# Binder edits against an XRE-family transcriptional regulator with a cupin sensor

The target is a transcriptional regulator of the XRE family with a cupin sensor; the binder is a 68-residue miniprotein.

Target sequence: MSDMAVTTSGAPVPSRGALIGARLKAARLDRELTLAALAAATGISASTISRLESGKRQPNLELLIPLSATLEVTIDELVSDAAVPDPRVRPRLSKRWGAEVEMLSREGSAMQTVRMVLHRRDEEPELRSHEGFEWLYVLDGRLRLRLGEHDIVLKPGEAAEFATRVPHWLGSADDRPVEIIGIFSRDGERIHVRAQTEPDRRAGR
Starting binder sequence: SEVITIEVESSDDIDEVIELLKEVQESGEEPSFNINGQEMDSIFEVAFKLLDLSEDEDQDDELIQLFL

Here is the predicted structure of the unmutated complex.
């Protein structure tokens, strides 16, 4: 389905300008700005901004550039044809020859998905704690995981997950590197709690 | 919000940033960073950037550990 030219309710098909206007209004309200405040910040009259937001004025780059800068959205976000952005992520590689870390999620994601290669370090590693949650999957090699009093080895195809407040360390279990996919979160979000407490949780707000 | 600004010119600078990031990570604070003029929102992005600058395998291992 190519997009917003089609509605199911018989409502008028929104123009590109009406869609852009709605996105401008949403961005302004999200930042809690009045029309007057946005006008003052951009040099565009409040009546022009109001007409842009309602779809009564056709947008152009001369108008969108200062609006997008002040509202801290990209012009691409405002003018995109797609209701749902392209979901593909181009991996970002850290090292030219070895690709020791490959970032598999977009910048700014609350959870970071990473492919990484770990090398053997110490036989008596220093354990660390911090806020967060980790999920790991072994692609190749053998992963040594120290987690509290556990000292275990994971093989390819095995996974582990844990709260990082528990003292932990990860590395290769032997002289060979180990390759993993990891999902890392540092905020106190209760993702693992929701997976464990299926029916009793309601979204608060 | 707090922005931590650092200029990285040498391998010793990378070691200092690694220790700073460990402290930030353990503190639970979530500052923004500016490394060599580039803004970054997370420790993961800083560690990723420094991996491109590192020429020392021990530094690489320490930087990778910041993800874990």

Structures and outcomes alike come from computation, not measurement, so read every binding effect as a prediction.

## F48Y + D52S

Problem: F48 and D52 sit on helix 2 of the binder. What happens when F48 becomes tyrosine and D52 becomes serine?

Solution: Computed binding goes down, and the starting design stays the running best. F48 lies against the target's R92, L93, S94, V101 and M103. Y48 keeps most of these neighbors and its side chain hydrogen-bonds to the backbone of R92 and L93, but it loses V101. S52 has only slight contact with S94 and R96. Perhaps the added hydroxyl suits this largely greasy spot less well, though the two edits are not separated.

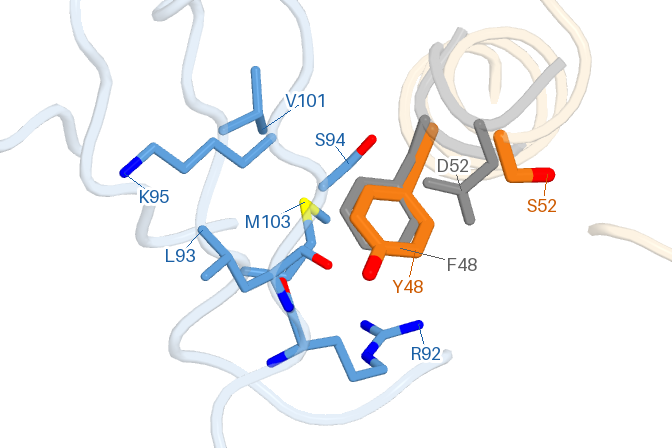
F48Y and D52S near the target's R92, L93, S94, K95, V101 and M103, with old side chains gray, new ones orange and target residues blue. In every panel, a dashed line is a polar contact in that particular model; some don't hold up in repeat predictions, and the text doesn't count them.

## F48L

Problem: Leucine is also greasy, but smaller and not aromatic. How does it do at position 48 by itself?

Solution: This edit underperforms the running best in silico, so F48 stays. L48 touches only M103 on the target, where F48 reached five residues. The binder's L51 also loses its contact with V101. The likely reason is size: leucine covers less of the surface that phenylalanine fills.

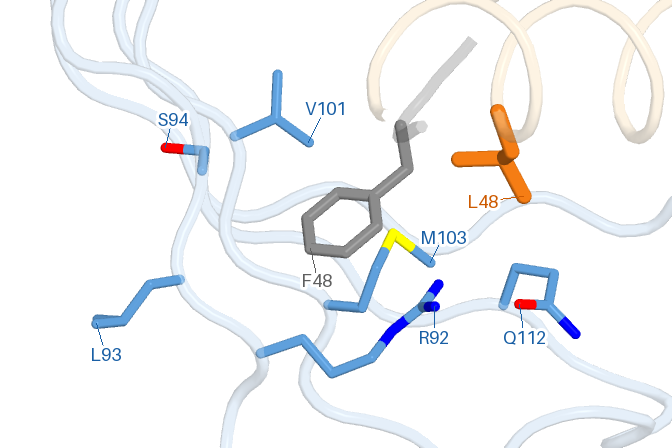
F48L, with the target's R92, L93, S94, V101, M103 and Q112.

## L51K

Problem: L51 is one helical turn beyond F48 in the binder. What does a long, positively charged lysine do there?

Solution: It is expected to be a far weaker binder, and the running best is unchanged. L51 rests on the target's S94 and V101; the model finds no reliable placement for K51. A plausible reading is that a charged side chain is a poor replacement for a greasy one beside V101.

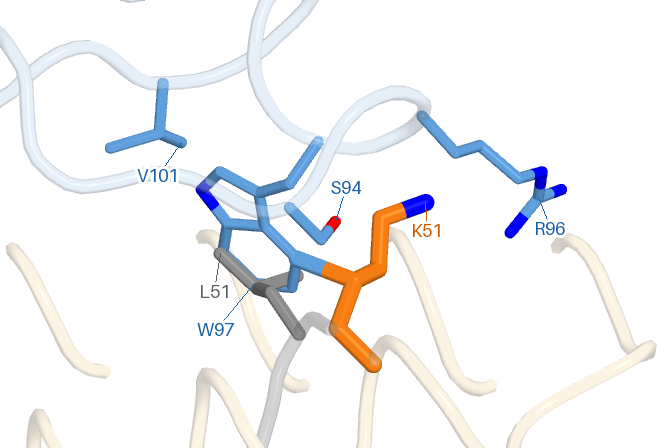
L51K, with the target's S94, R96, W97 and V101.

## D52Y

Problem: D52 is a small acid on helix 2. What if it becomes a large tyrosine?

Solution: Predicted affinity is lower, and D52 is kept. D52 has only a light touch on the target's S94, whereas Y52 gains much: contact with M103, R106, E107 and Q112, and side-chain hydrogen bonds to S105, Q112 and the backbone of S105 and R106. But the whole pose shifts. The binder's E26 loses its salt bridge with R128, and Q25 leaves H130. Those losses may outweigh the gains, though the contacts alone don't settle it.

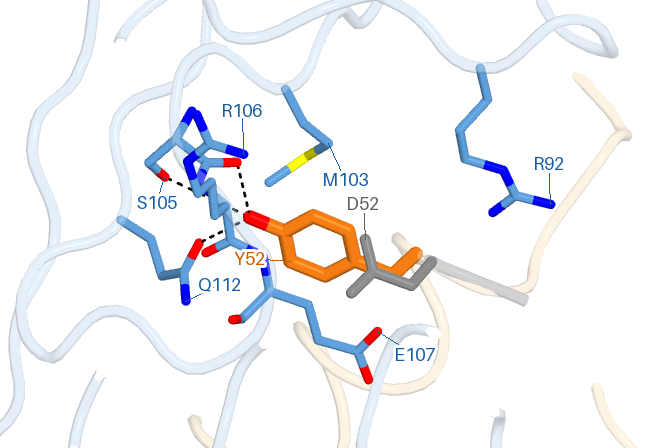
D52Y, with the old binder laid onto the new pose and the target's R92, M103, S105, R106, E107 and Q112.

## F48L + D52N

Problem: What does the F48L edit do when D52 also becomes asparagine, which is similar in size but uncharged?

Solution: The pair is predicted to diminish binding by a large margin, and neither edit is kept. N52 does hydrogen-bond to the target's S94, but L48 again touches only M103, and E26 of the binder loses its salt bridge with R128. The shrunken side chain at 48 probably contributes, since F48L alone also ranks worse. Whether N52 deepens the drop is less clear.

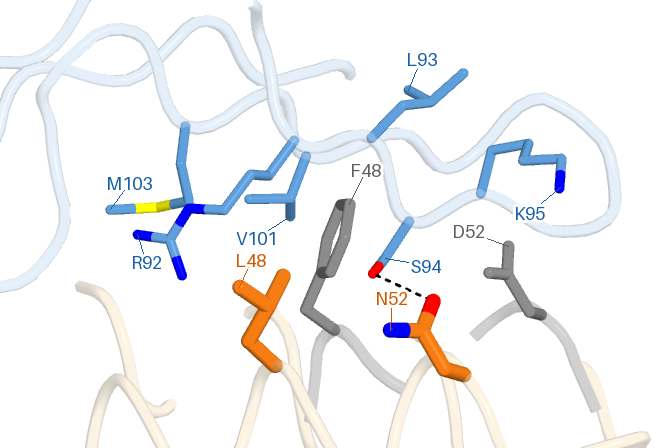
F48L and D52N, with the target's R92, L93, S94, K95, V101 and M103.

## D61Y + Q65D

Problem: D61 and Q65 are one turn apart on helix 3 of the binder. What do tyrosine at 61 and aspartate at 65 do together?

Solution: Computed binding is about level with the running best, so neither edit is carried forward. Y61 lies against the target's H119 and R121, which D61 only grazes. D65 forms a salt bridge with R121 but gives up the hydrogen bond from Q65 to the backbone of L170. E26 also loses its salt bridge with R128. Gains and losses may roughly cancel.

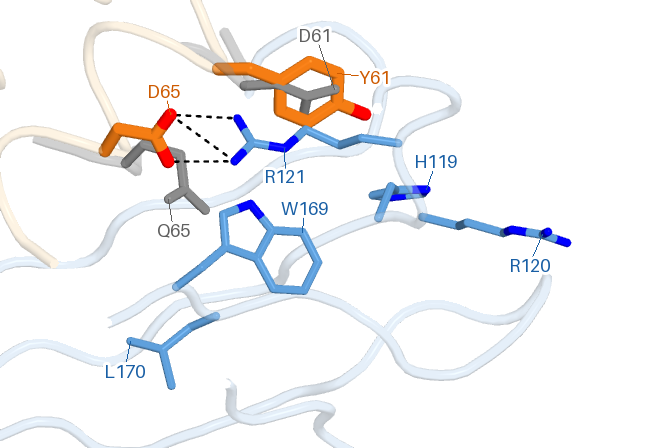
D61Y and Q65D, with the target's H119, R120, R121, W169 and L170.

## E29R + F48L

Problem: E29 is in a loop of the binder. What if it becomes arginine while F48 becomes leucine?

Solution: The double edit is expected to be a weaker binder, and the running best stands. R29 finds no lasting partner on the target. L48 meets S94 and V101 this time, but not R92, L93 or M103. Lost coverage at 48 is again the likelier cause, as R29 does little that can be seen.

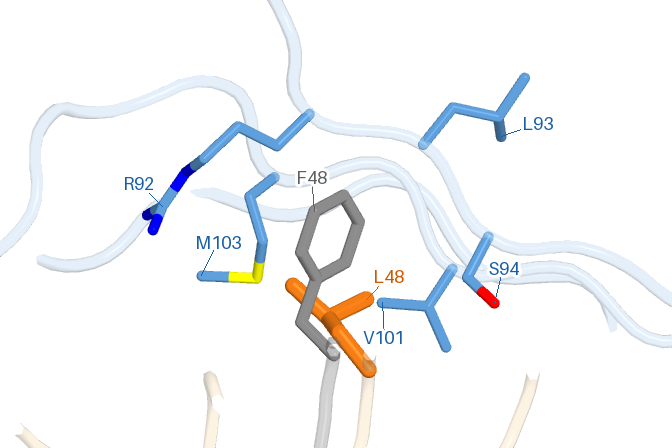
F48L from this pair, with the target's R92, L93, S94, V101 and M103.

## Q65D

Problem: What does aspartate at position 65 do without a partner edit?

Solution: Predicted affinity is essentially unchanged, and Q65 stays. D65 forms a salt bridge with the target's R121, while the side-chain hydrogen bond from Q65 to the backbone of L170 disappears. One polar contact seems to be traded for another.

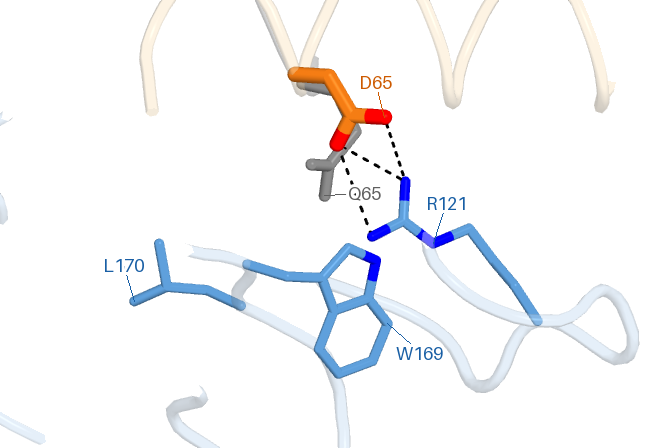
Q65D, with the target's R121, W169 and L170.

## E29Q + L51W

Problem: Can position 51 take a much larger aromatic side chain, tryptophan, with E29 changed to glutamine in the same round?

Solution: This pair underperforms in silico, and both original residues remain. W51 touches more of the target than L51 does, adding R96 and A99 to S94 and V101. Yet the binder's I64 loses V101 and M116, and E26 loses R128. Q29 has no steady contact. Tryptophan may simply be too bulky here, crowding its neighbors.

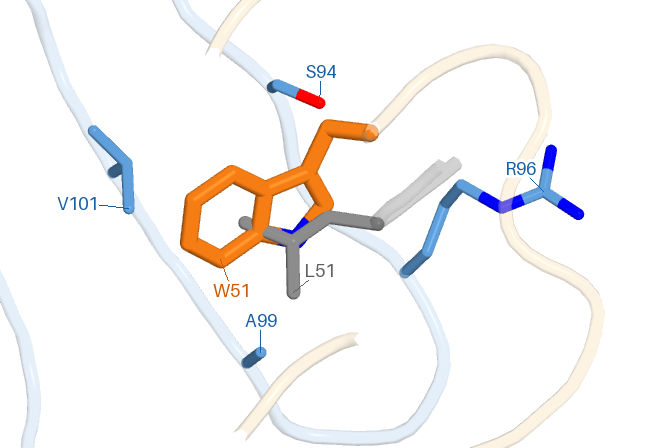
L51W from this pair, with the target's S94, R96, A99 and V101.

## D56S + D61Y

Problem: Tyrosine at 61 returns, now with D56, in the loop before helix 3, changed to serine. How does this pair do?

Solution: It outperforms the running best in silico, so S56 and Y61 are both carried forward. Y61 lies against the target's R121 and its side chain hydrogen-bonds to W169. S56 only brushes R96, and the binder's D58 gains a salt bridge with R121. Tyrosine offers both a ring and a polar group, which may suit this mixed surface, but the round cannot divide the credit between the two edits.

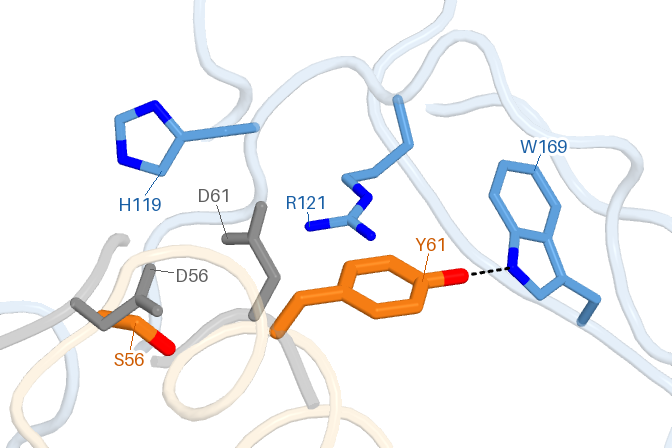
D56S and D61Y, with the target's H119, R121 and W169.

## D60Y

Problem: D60 is next to the new Y61 on helix 3. What does a second tyrosine do here?

Solution: Computed binding goes up, and Y60 joins the running best. D60 has a salt bridge with the target's R96. Y60 gives that up but stays against R96, adds W97 and A99, and hydrogen-bonds through its side chain to S94, including its backbone. The pose shifts: Y61 swaps W169 for A99 and the backbone of H119, and E57 gains a salt bridge with R121. Broader aromatic contact probably more than repays the lost charge pair.

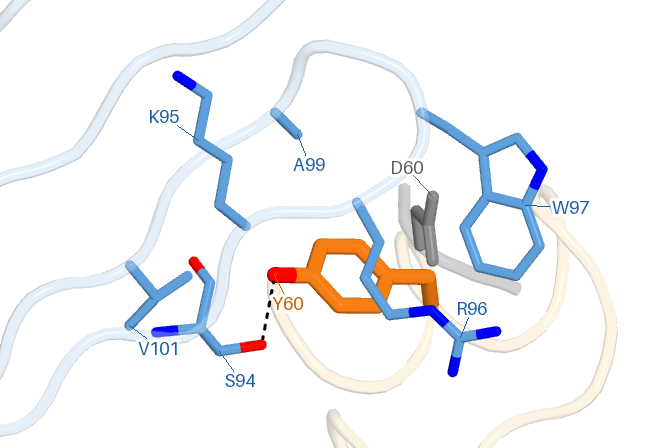
D60Y, with the target's S94, K95, R96, W97, A99 and V101.

## S54E + L68N

Problem: S54 is in the loop after helix 2, and L68 is the binder's last residue. What if they become glutamate and asparagine?

Solution: The pair is predicted to diminish binding, so both are dropped. E54 makes a salt bridge with the target's R96 and a hydrogen bond to W97. N68 keeps M116 and L170 but loses F184, and elsewhere D52 loses its hydrogen bonds to S94 and R96. A polar side chain is probably a poor fit for the greasy surroundings of 68, although the two edits are not tested apart.

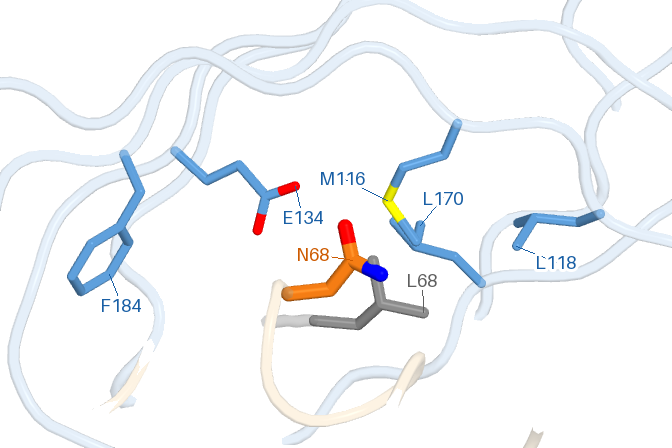
L68N from this pair, with the target's M116, L118, E134, L170 and F184.

## D41T + L51V

Problem: Valine is a slightly smaller greasy residue than leucine. How does it do at 51, with loop residue D41 changed to threonine?

Solution: This is expected to be a weaker binder, and the running best is unchanged. V51 still meets the target's S94 and V101, and neither D41 nor T41 has a steady contact. The binder's I64 loses L118. Valine's smaller size may leave the site less well filled, but the contacts explain little.

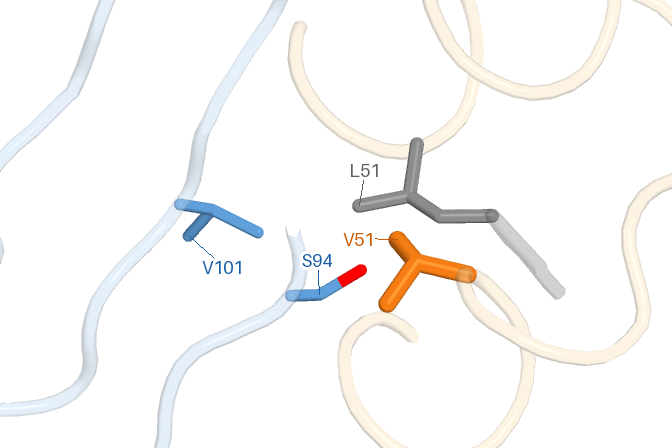
L51V from this pair, with the target's S94 and V101.

## E30R

Problem: E30 is in a binder loop. What does reversing its charge with arginine do?

Solution: Predicted affinity stays about the same, so E30 remains. E30 sits near the target's D187, where like charges face each other. R30 instead lies against D187 and hydrogen-bonds to its backbone. The chemistry looks friendlier, yet the prediction hardly responds; this spot may matter little.

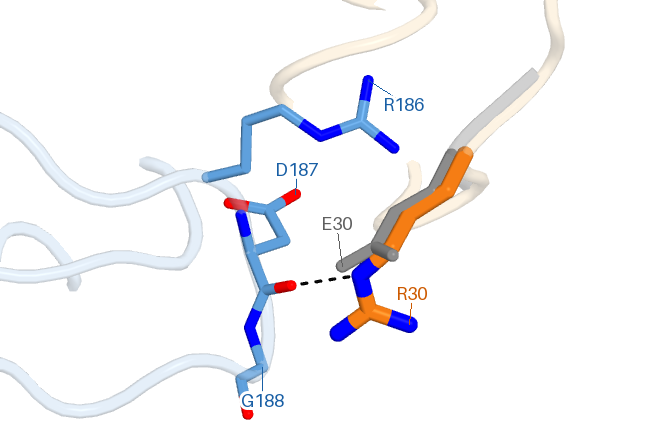
E30R, with the target's R186, D187 and G188.

## Q25K + E29I

Problem: What if Q25 on helix 1 becomes lysine and loop residue E29 becomes isoleucine?

Solution: The outcome is close to level with the running best, and neither edit is adopted. Q25 hydrogen-bonds to the target's R128 and lies against H130; K25 keeps H130 and hydrogen-bonds to it instead. Position 29 has no steady contact before or after. Lysine would be expected to avoid the like charge of R128, but the new bond to H130 may compensate.

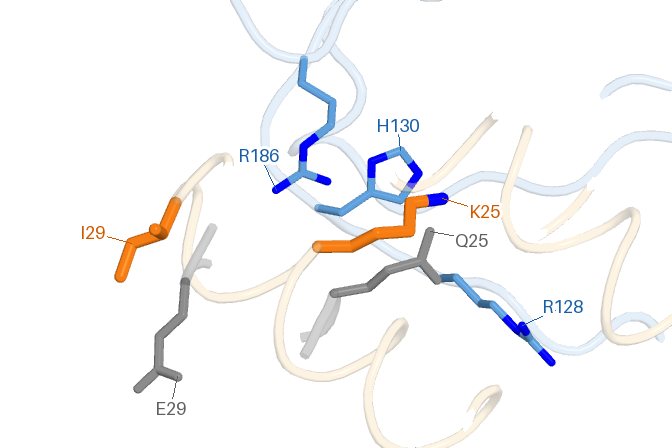
Q25K and E29I, with the target's R128, H130 and R186.

## F44Y + L68F

Problem: F44 is on helix 2, and L68 is the last residue. What happens when they become tyrosine and phenylalanine?

Solution: The pair is predicted to boost binding, and both edits enter the running best. Y44 keeps the same target neighbors as F44: Q112, F184 and R186. F68 holds on to M116, L170 and F184 and adds L118, E134, L136 and I180. The larger aromatic ring likely fills more of this mostly greasy pocket, though F44Y may also contribute.

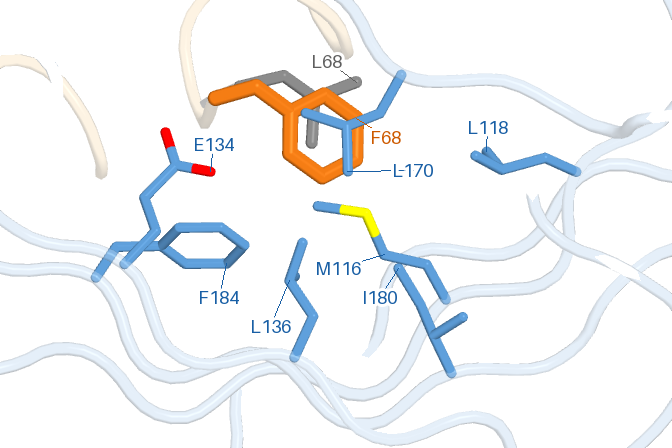
L68F from this pair, with the target's M116, L118, E134, L136, L170, I180 and F184.

## The final design

The last running best is the overall best, carrying F44Y, D56S, D60Y, D61Y and L68F. It is predicted to bind far better than the starting design.

Final binder sequence: SEVITIEVESSDDIDEVIELLKEVQESGEEPSFNINGQEMDSIYEVAFKLLDLSESEDQYYELIQLFF

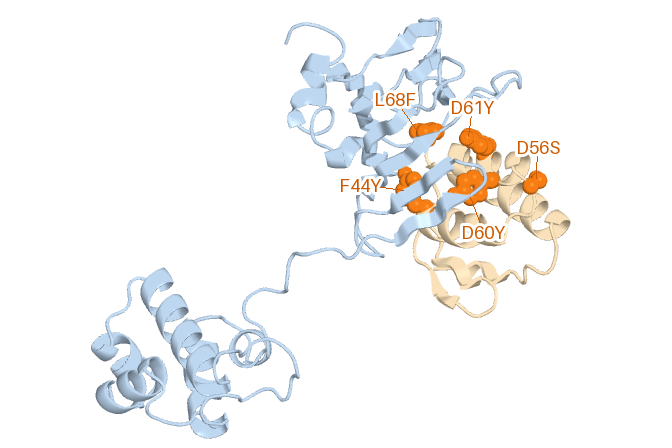
The whole final complex, target pale blue and binder pale orange, with the side chains that differ from the start as orange spheres.

## What this target wants from a binder

The predictions favor a greasy core with polar contacts around it. At 48, keep phenylalanine: leucine alone ranks worse, and tyrosine does so alongside D52S. At 51, leucine is the best residue tried. Lysine is the clearest thing to avoid, while valine and tryptophan also fall short, each with a partner edit. At 68, the predictions lean toward a large aromatic and away from asparagine, again from paired edits.

On helix 3, tyrosine at 60 is favored on its own evidence, reaching the target's S94, R96, W97 and A99. Tyrosine at 61 is promising but less certain, since it gains with D56S and is neutral with Q65D.

Around that core, the binder's E26 and E45 pair with the target's R128 and R92, while E57 and D58 pair with R121. Position 65 accepts glutamine or aspartate about equally. D52 is best left alone: tyrosine there shifts the pose and ranks worse. Edits at 29 and 30 show no clear benefit, so the predictions favor putting effort into the core first.